# Side-chain replacements in a minibinder for a ChrR-like cupin

The target was a ChrR-like cupin domain-containing protein.

Target sequence: MPVTKEHREFHAIAMSGDGWQLPEGYKPGGGVDEKILSGSLDPEQRQGSRTRLLRFQPGVFTTKPFVHDYWEEVFLLEGDLTVGNDEEGNGGEAFVAPTYACRPPGVYHGPFKSEGGCLLLEIHYYDPA

Starting minibinder: NEFRLKGPKEFKAEKDGEKVRVWVAQTRDDKLSAYIMIDGKPYYPGMADIKNEEGYISAEYKKDNTNIKIEVYENSLKIEIGDDSYDLEEVKN

Structure prediction before any mutation:
Amino acid sequence: MPVTKEHREFHAIAMSGDGWQLPEGYKPGGGVDEKILSGSLDPEQRQGSRTRLLRFQPGVFTTKPFVHDYWEEVFLLEGDLTVGNDEEGNGGEAFVAPTYACRPPGVYHGPFKSEGGCLLLEIHYYDPA
Amino acid sequence: NEFRLKGPKEFKAEKDGEKVRVWVAQTRDDKLSAYIMIDGKPYYPGMADIKNEEGYISAEYKKDNTNIKIEVYENSLKIEIGDDSYDLEEVKN
């Protein structure tokens, strides 16, 4: 199945229910969810692009860093995000919206914490063939 | 046949109350990406070219004027951070 994005004009985005789901690599019930806005990735073929919202509830933190083989661009749209906290959610460097990150394939990042909750816009893609 | 990581791996040790955790991943262009946490403080050495050795791979990094060397074996990892050295065991998932 080809991995492409469909044309979609401006529309209201529901911030509850409708399409909010557990993102890959996050604990069930851990207070992080995602909503895919467009596209998809095919890791076996190393193809595609995906745009998503990622949301942390207030007080949520993760305990391990993340790594993946696709590019990731991230814009903090709302709230706060701390990067590099320990296993107990302490420490790290705090940022407030707006801020931006660009991660080439293979770059470790995280762990992450949000004290007040946050909303991120994320763009994932493999290099074109 | 070269030694090659088949995915991201985590290694850990505790030495004299100091907790060391290291994550490594081999990229498709043969760099070793690394993340280091010592007593809850992260160190991000980034990615470095892999040197293939007999039975292991190694990479060298420079972070904030500190030399870091990582050697990855089948089930263990050795890391040198400046004058400090740690032997870590793989965390099985």
């Amino acid at each position: 199945m080809p991995v492409t994005k469909e044309h979609r004009e401006f529309h209201a985005i529901a911030m509850s229910g409708d399409g909010w789901q557990l993102p890959e690599g996050y604990k069930p019930g851990g207070g992080v969810d995602e909503k895919i806005l467009s596209g998809s990735l095919d890791p076996e073929q190393r193809q595609g692009s995906r745009t998503r919202l990622l949301r942390f509830q207030p007080g949520v933190f993760t305990t391990k860093p993340f790594v993946h083989d696709y590019w990731e661009e991230v814009f903090l749209l709302e709230g706060d995000l701390t990067v590099g906290n320990d296993e107990e959610g302490n420490g790290g460097e705090a940022f407030v919206a707006p801020t931006y990150a660009c991660r080439p394939p293979g770059v470790y990042h995280g762990p992450f914490k949000s004290e007040g909750g946050c909303l991120l816009l994320e763009i994932h893609y493999y290099d074109p063939a | 046949n070269e030694f090659r990581l088949k995915g991201p791996k985590e290694f850990k040790a505790e030495k004299d109350g100091e907790k060391v955790r290291v994550w490594v991943a081999q990229t498709r262009d043969d760099k070793l990406s690394a993340y280091i946490m010592i007593d809850g403080k992260p160190y991000y050495p980034g990615m470095a070219d892999i040197k293939n050795e007999e039975g292991y791979i190694s990479a060298e990094y420079k972070k904030d004027n500190t030399n870091i060397k990582i050697e990855v074996y089948e089930n263990s990892l050795k890391i040198e951070i400046g004058d400090d050295s740690y032997d870590l065991e793989e965390v099985k998932n």

All structures and binding effects here are model predictions, and experiments might show otherwise.

## The central strands facing target Tyr108

The starting design served as the template, the best design so far, for a mutant combining p.Arg21Leu, p.Val24Ile and p.Ala25Leu. Binder Arg21 formed a salt bridge with target Glu87, while Val24 hydrogen-bonded through its backbone to target Tyr108 and Ala25 lay against that tyrosine. Relative to the template, the predicted association was essentially unaltered, and the replacements were not kept. Leu21 lost the bridge, Ile24 retained the backbone bond and Leu25 also reached target Gly106, so gains and losses may have cancelled.

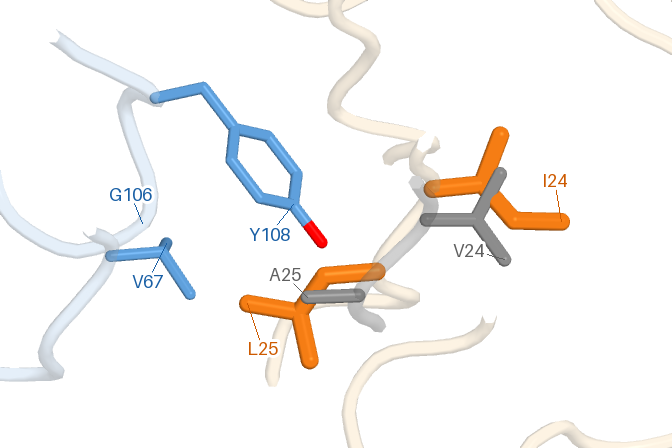
Replacements p.Ala25Leu and p.Val24Ile near target Val67, Gly106 and Tyr108, with old side chains gray, new ones orange and target residues blue. The close-ups each come from a single predicted structure, whose polar contacts are dashed; the text goes by what most predictions agree on, which may be fewer bonds.

In strand 3, p.Ser33Ile replaced a serine that hydrogen-bonded to the backbone of target Gly106 and touched target Tyr108. Under this replacement, predicted binding was far worse. The mutant could not be placed reliably on the target, perhaps because isoleucine is bulkier and has no hydroxyl.

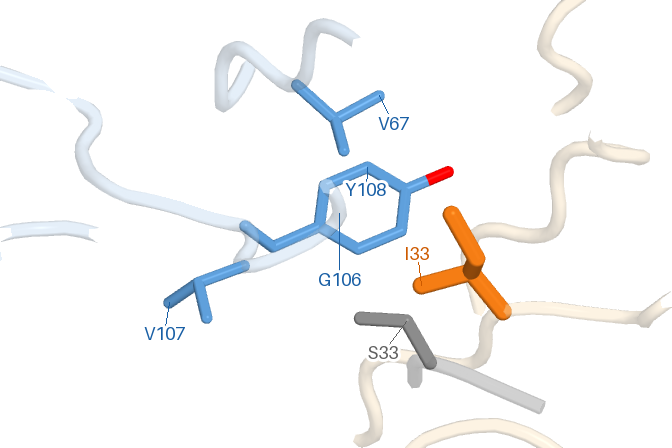
Replacement p.Ser33Ile beside target Val67, Gly106, Val107 and Tyr108.

Next came p.Trp23Met, p.Arg28Asp and p.Gly40Asn together. Binder Trp23 rested on target Pro65 and Tyr108, Arg28 lay against the like-charged target Arg46, and Gly40 grazed target Gly84 and Asp86. The computed verdict was a large loss, with no dependable binding mode. Removing the broad tryptophan ring was a plausible cause, but no replacement was isolated.

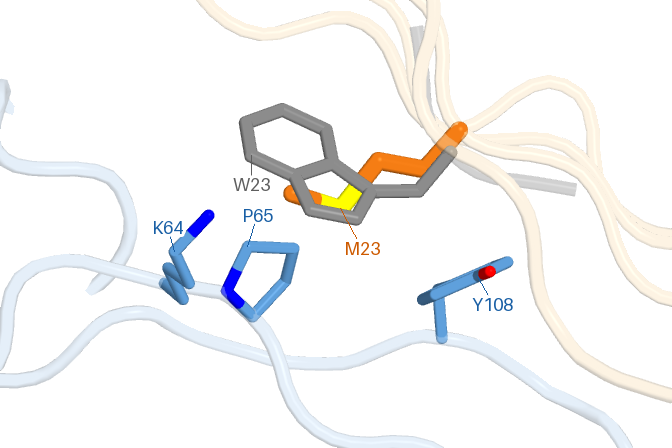
Replacement p.Trp23Met near target Lys64, Pro65 and Tyr108.

With p.Ser33Val, a smaller branched residue than isoleucine replaced the serine bonded to target Gly106. Predicted binding worsened sharply, and the placement was again uncertain. Both results suggested that this site needs a small side chain able to hydrogen-bond.

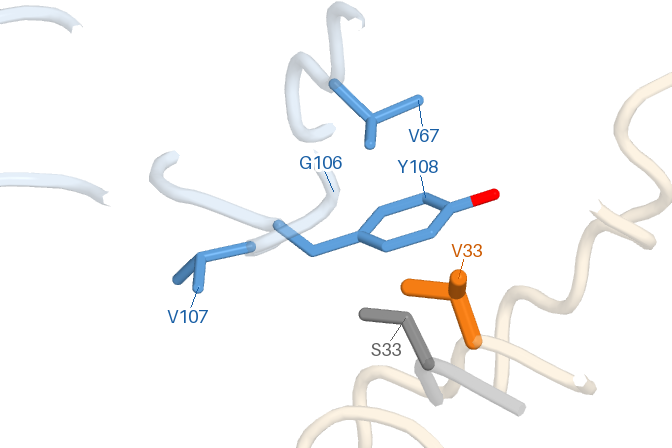
Replacement p.Ser33Val beside target Val67, Gly106, Val107 and Tyr108.

## The Gly40 loop and strand 7

The replacement p.Gly40Ala added a methyl group where the binder skimmed target Gly84 and Asp86. Had it been adopted, the target was expected to be held more weakly. Ala40 remained marginal, but binder Tyr35 lost its hydrogen bond to target Gly110, and Met37 left target Asp86. The loop may depend on backbone angles that glycine adopts most easily.

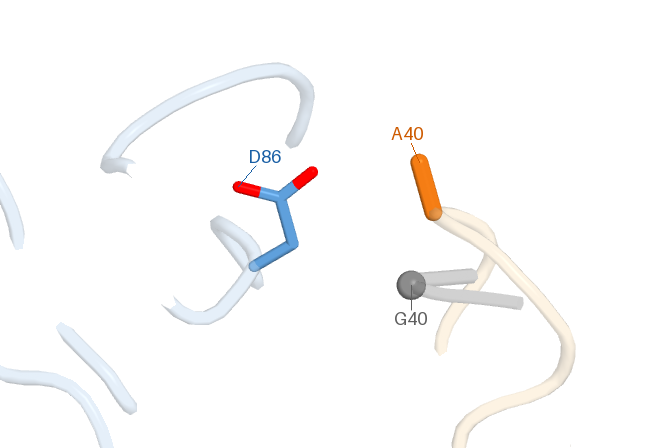
Replacement p.Gly40Ala near target Asp86.

In strand 7, p.Lys69Phe replaced a lysine with no lasting target contact. With it, the binder was predicted to bind more tightly, and this mutant became the template. Phe69 also stayed clear of the target, but binder Gly40 gained a backbone-to-backbone hydrogen bond with target Glu87, and Met37 moved from target Asp86 to Glu87. The benefit was presumably indirect.

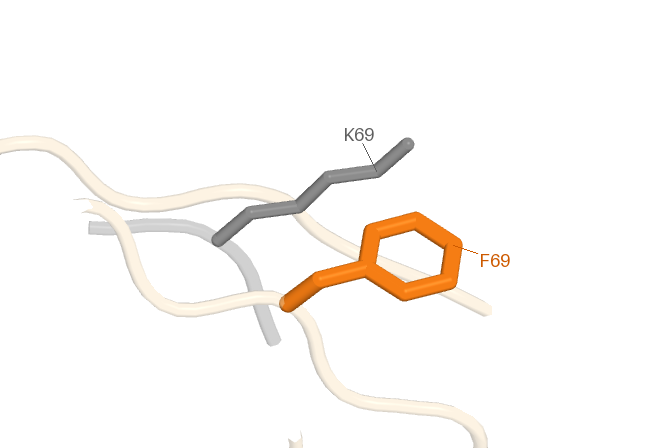
Replacement p.Lys69Phe, with no target residue near enough to draw.

## The first strands facing target Lys64, Val67 and Glu87

In strand 1, p.Glu10Thr replaced a glutamate that formed a salt bridge with target Lys64. Relative to the template, it greatly weakened the predicted association. Thr10 made no persistent contact, and binder Pro8 and Ala25 both left target Val67. Threonine, short and neutral, probably could not anchor this edge.

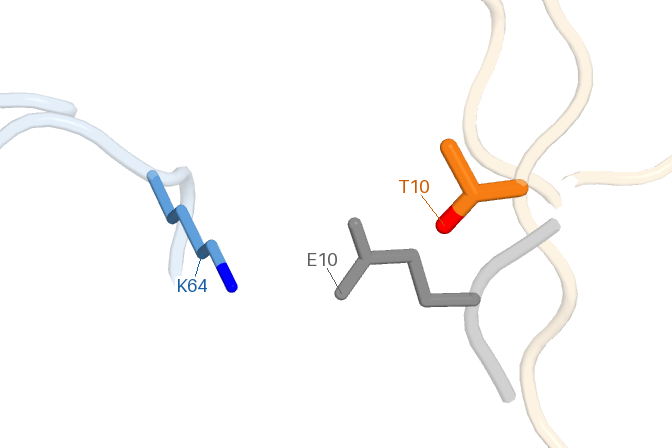
Replacement p.Glu10Thr opposite target Lys64.

The following mutant combined p.Gly7Glu, p.Lys19Arg and p.Lys62Glu, at positions without stable target contacts in the current template. Under these replacements, modelled binding was better, and all three entered the template. Arg19 formed a salt bridge with target Glu87, while Glu7 and Glu62 remained uninvolved. Arginine's long reach and broad charged group may have helped, although it was never tested alone.

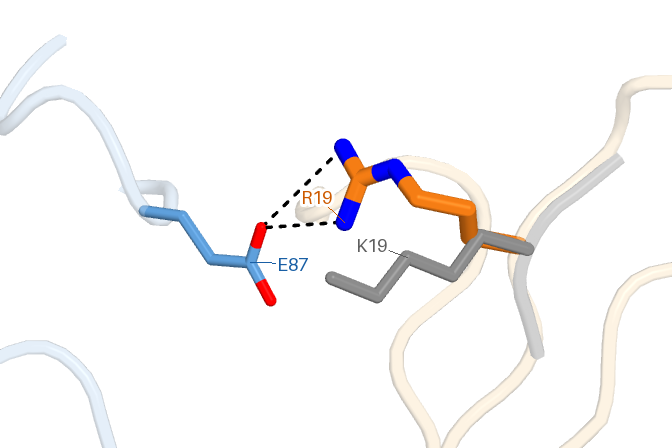
Replacement p.Lys19Arg opposite target Glu87.

The loop replacement p.Pro8Leu changed a proline resting on target Val67. The prediction was a large loss. Leu8 touched both target Val67 and Tyr108, but binder Ala25 lost target Val67 and Met47 lost target Val107. Proline's compact, rigid ring probably preserved the fit of its neighbours.

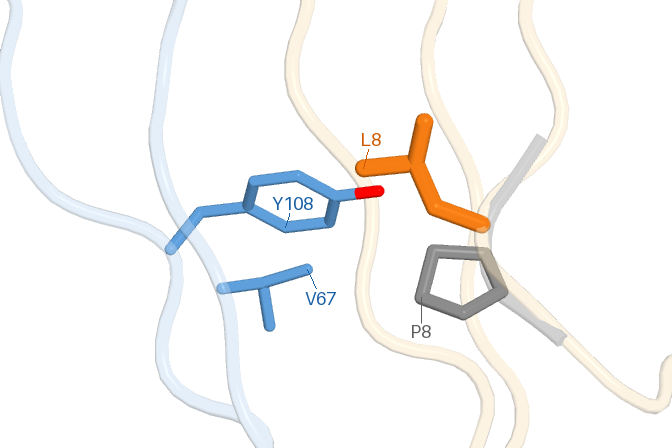
Replacement p.Pro8Leu beside target Val67 and Tyr108.

## Strand 4 and the neighbouring sheet

In the template, the tyrosine changed by p.Tyr44Ile lay against target Val107 and Tyr108 and hydrogen-bonded to the latter's backbone. Predicted binding worsened with this replacement. Ile44 only brushed target Tyr108, and binder Pro42 lost target Asp86. A branched aliphatic side chain may have been a poor substitute for the flat ring.

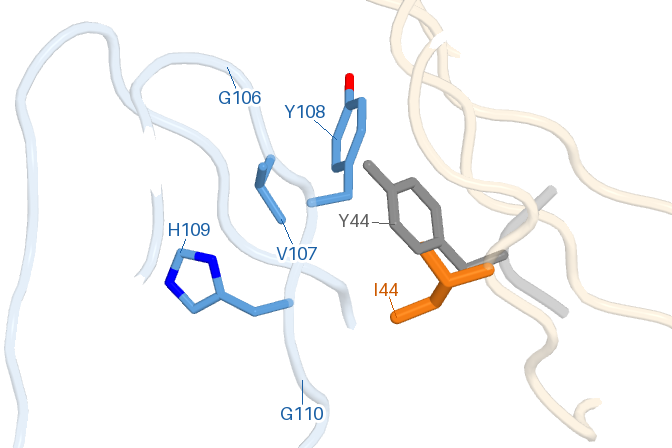
Replacement p.Tyr44Ile along target Gly106 to Gly110.

Another mutant carried p.Lys9Ala, p.Ala25Lys and p.Pro42Lys. Binder Lys9 grazed target Tyr108, Ala25 touched target Val67 and Tyr108, and Pro42 covered target Gly84, Asn85 and Asp86. Had these been adopted, the predicted hold on the target would have been far weaker. Lys25 gained a salt bridge with target Asp69, but Lys42 retained only target Gly84, and binder Gly40 lost its bond to target Glu87. Disturbing that loop may have outweighed the new bridge, though no single replacement could be blamed.

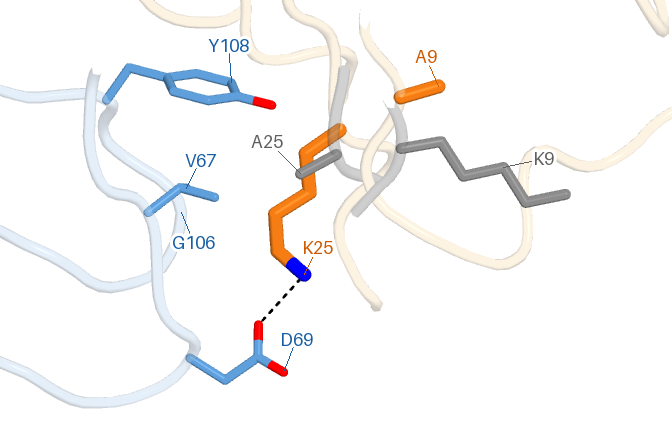
Replacements p.Ala25Lys and p.Lys9Ala near target Val67, Asp69, Gly106 and Tyr108.

Then p.Arg21Leu and p.Ala25Lys were joined with p.Met37Tyr. Binder Arg21 bridged to target Glu87, Ala25 met target Val67 and Tyr108, and Met37 touched target Glu87 and Pro111. With this combination, the binder appeared in the model to bind less tightly. Lys25 again paired with target Asp69, Leu21 lost contact and Tyr37 lay on target Asp86. The binder shifted and its Glu10 parted from target Lys64, so new contacts seemingly came at the expense of established ones.

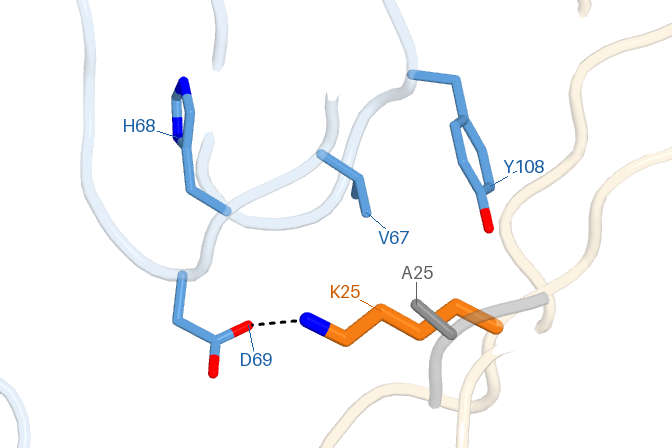
Replacement p.Ala25Lys near target Val67, His68, Asp69 and Tyr108.

In strand 2, p.Val24Ser altered the residue whose backbone bonded to target Tyr108. Relative to the template, the computed association was much weaker. That bond survived, but binder Trp23, Ala25 and Tyr35 lost contacts with target Lys64, Val67 and Gly110, respectively. Since isoleucine had been tolerated in combination, a branched, strand-favoring hydrophobic residue probably supports this stretch.

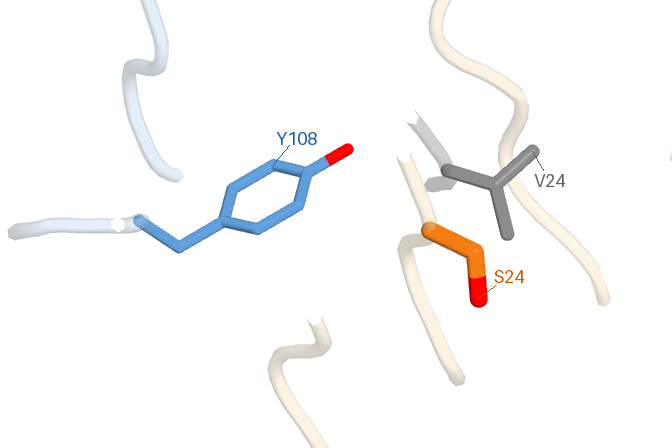
Replacement p.Val24Ser beside target Tyr108.

## The side chains facing target Pro65 and Gly106 to Gly110

One mutant united p.Tyr35Val, p.Tyr44Gln and p.Met47Trp. Binder Tyr35 touched target Pro65 and Tyr108 and bonded to the backbone of target Gly110; Tyr44 met target Val107 and Tyr108; Met47 covered target Gly106 and Val107. Under these replacements, predicted binding was far worse. Val35 lost the Gly110 bond, which Gln44 took up, and Trp47 retained only target Val107. The salt bridges of binder Glu10 and Arg21 also vanished, suggesting a broad disturbance not attributable to one replacement.

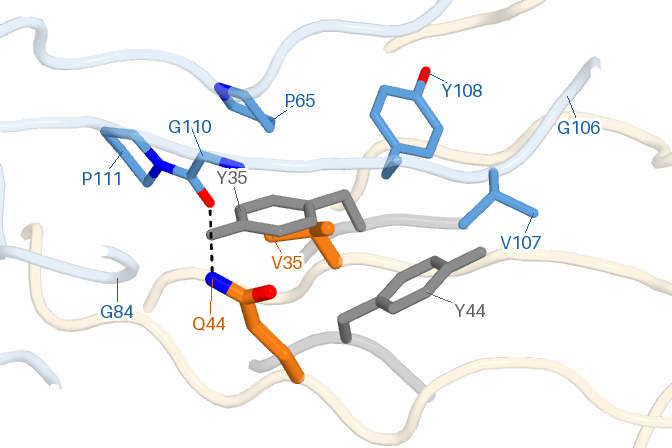
Replacements p.Tyr35Val and p.Tyr44Gln near target Pro65, Gly84, Tyr108 and Gly110.

The replacement p.Tyr44Phe removed just the hydroxyl from the tyrosine that touched target Val107 and bonded to target Tyr108. The predicted result was a gain, and the mutant became the template. Phe44 had no consistent target contact, so the contacts did not explain the improvement. Comparison with isoleucine suggested that the ring mattered, perhaps within the binder, while the hydroxyl was dispensable.

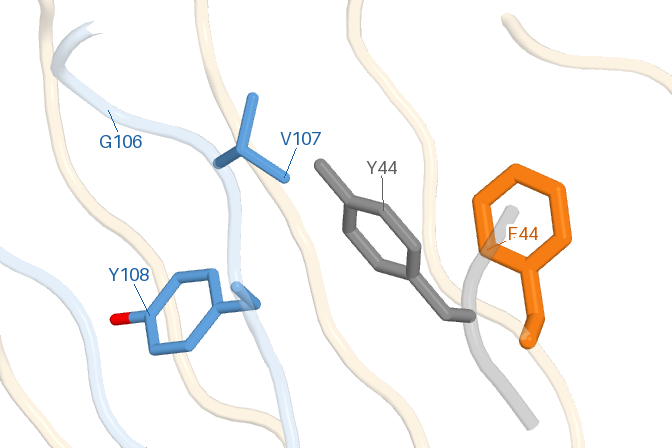
Replacement p.Tyr44Phe near target Gly106, Val107 and Tyr108.

In strand 3, p.Tyr35Ile replaced the tyrosine that lay on target Pro65 and Tyr108 and bonded to target Gly110. Modelled binding worsened greatly, and no trustworthy placement emerged. Like valine, isoleucine lacks both the ring and the hydroxyl, either of which may have been important.

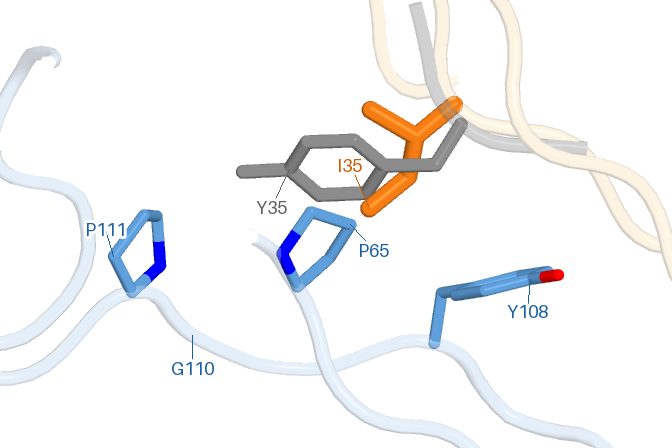
Replacement p.Tyr35Ile, overlaid on the template's pose, near target Pro65, Tyr108, Gly110 and Pro111.

## Strand 2 between target Lys64 and Glu87

The replacement p.Arg21Trp changed an arginine that bridged to target Glu87 and lay near the like-charged target Lys64. Had it been adopted, the target was predicted to be held far more weakly. Trp21 touched both residues, but binder Gly40 lost its bond to target Glu87 and Met37 left target Pro111. Leucine had been tolerated here in one combination, so tryptophan's bulk probably mattered beyond the lost charge.

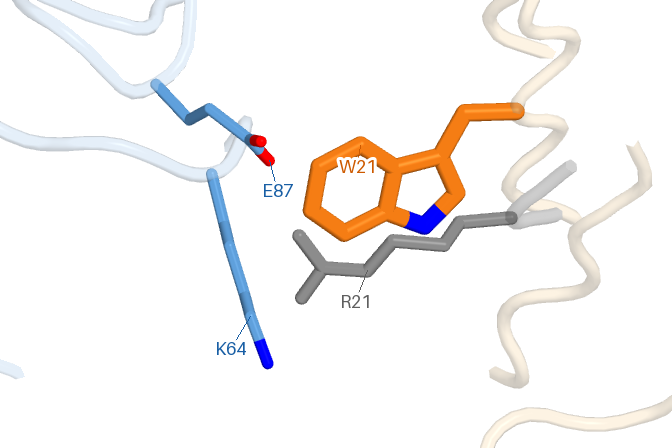
Replacement p.Arg21Trp near target Lys64 and Glu87.

## What the target wants from a binder

The best design carried p.Gly7Glu, p.Lys19Arg, p.Tyr44Phe, p.Lys62Glu and p.Lys69Phe. It had a confidently modelled interface and was predicted to bind far better than the starting design.

Final minibinder: NEFRLKEPKEFKAEKDGERVRVWVAQTRDDKLSAYIMIDGKPYFPGMADIKNEEGYISAEYEKDNTNIFIEVYENSLKIEIGDDSYDLEEVKN

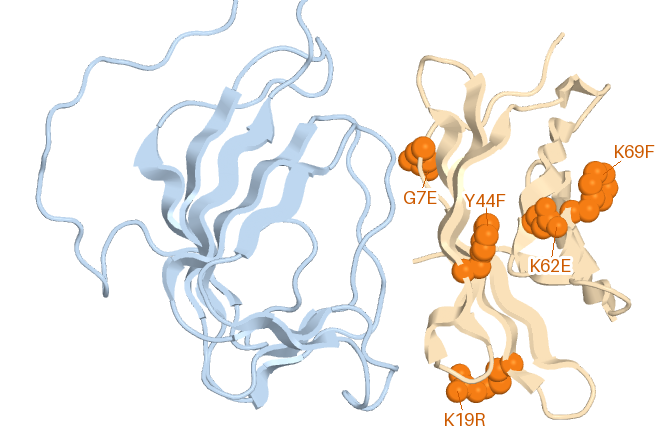
The final complex, with the target pale blue, the binder pale orange and side chains differing from the start as orange spheres.

The predictions favored a close fit around target Tyr108: tyrosine at binder position 35, serine at 33 to bond with the backbone of target Gly106, a branched hydrophobic residue at 24 and, on less direct evidence, tryptophan at 23. At the edges, they favored Glu10 opposite target Lys64 and, more tentatively, arginines at 19 and 21 opposite target Glu87. They also favored keeping the binder's Pro8 and Gly40 and placing phenylalanine at 44 and 69, although neither ring steadily touched the target.

The changes to avoid, by these predictions, were branched aliphatic residues at binder positions 33, 35 and 44, serine at 24, threonine at 10 and tryptophan at 21. Extra contacts, such as those of Leu8 or Lys25, brought no predicted benefit in mutants that gave up existing ones.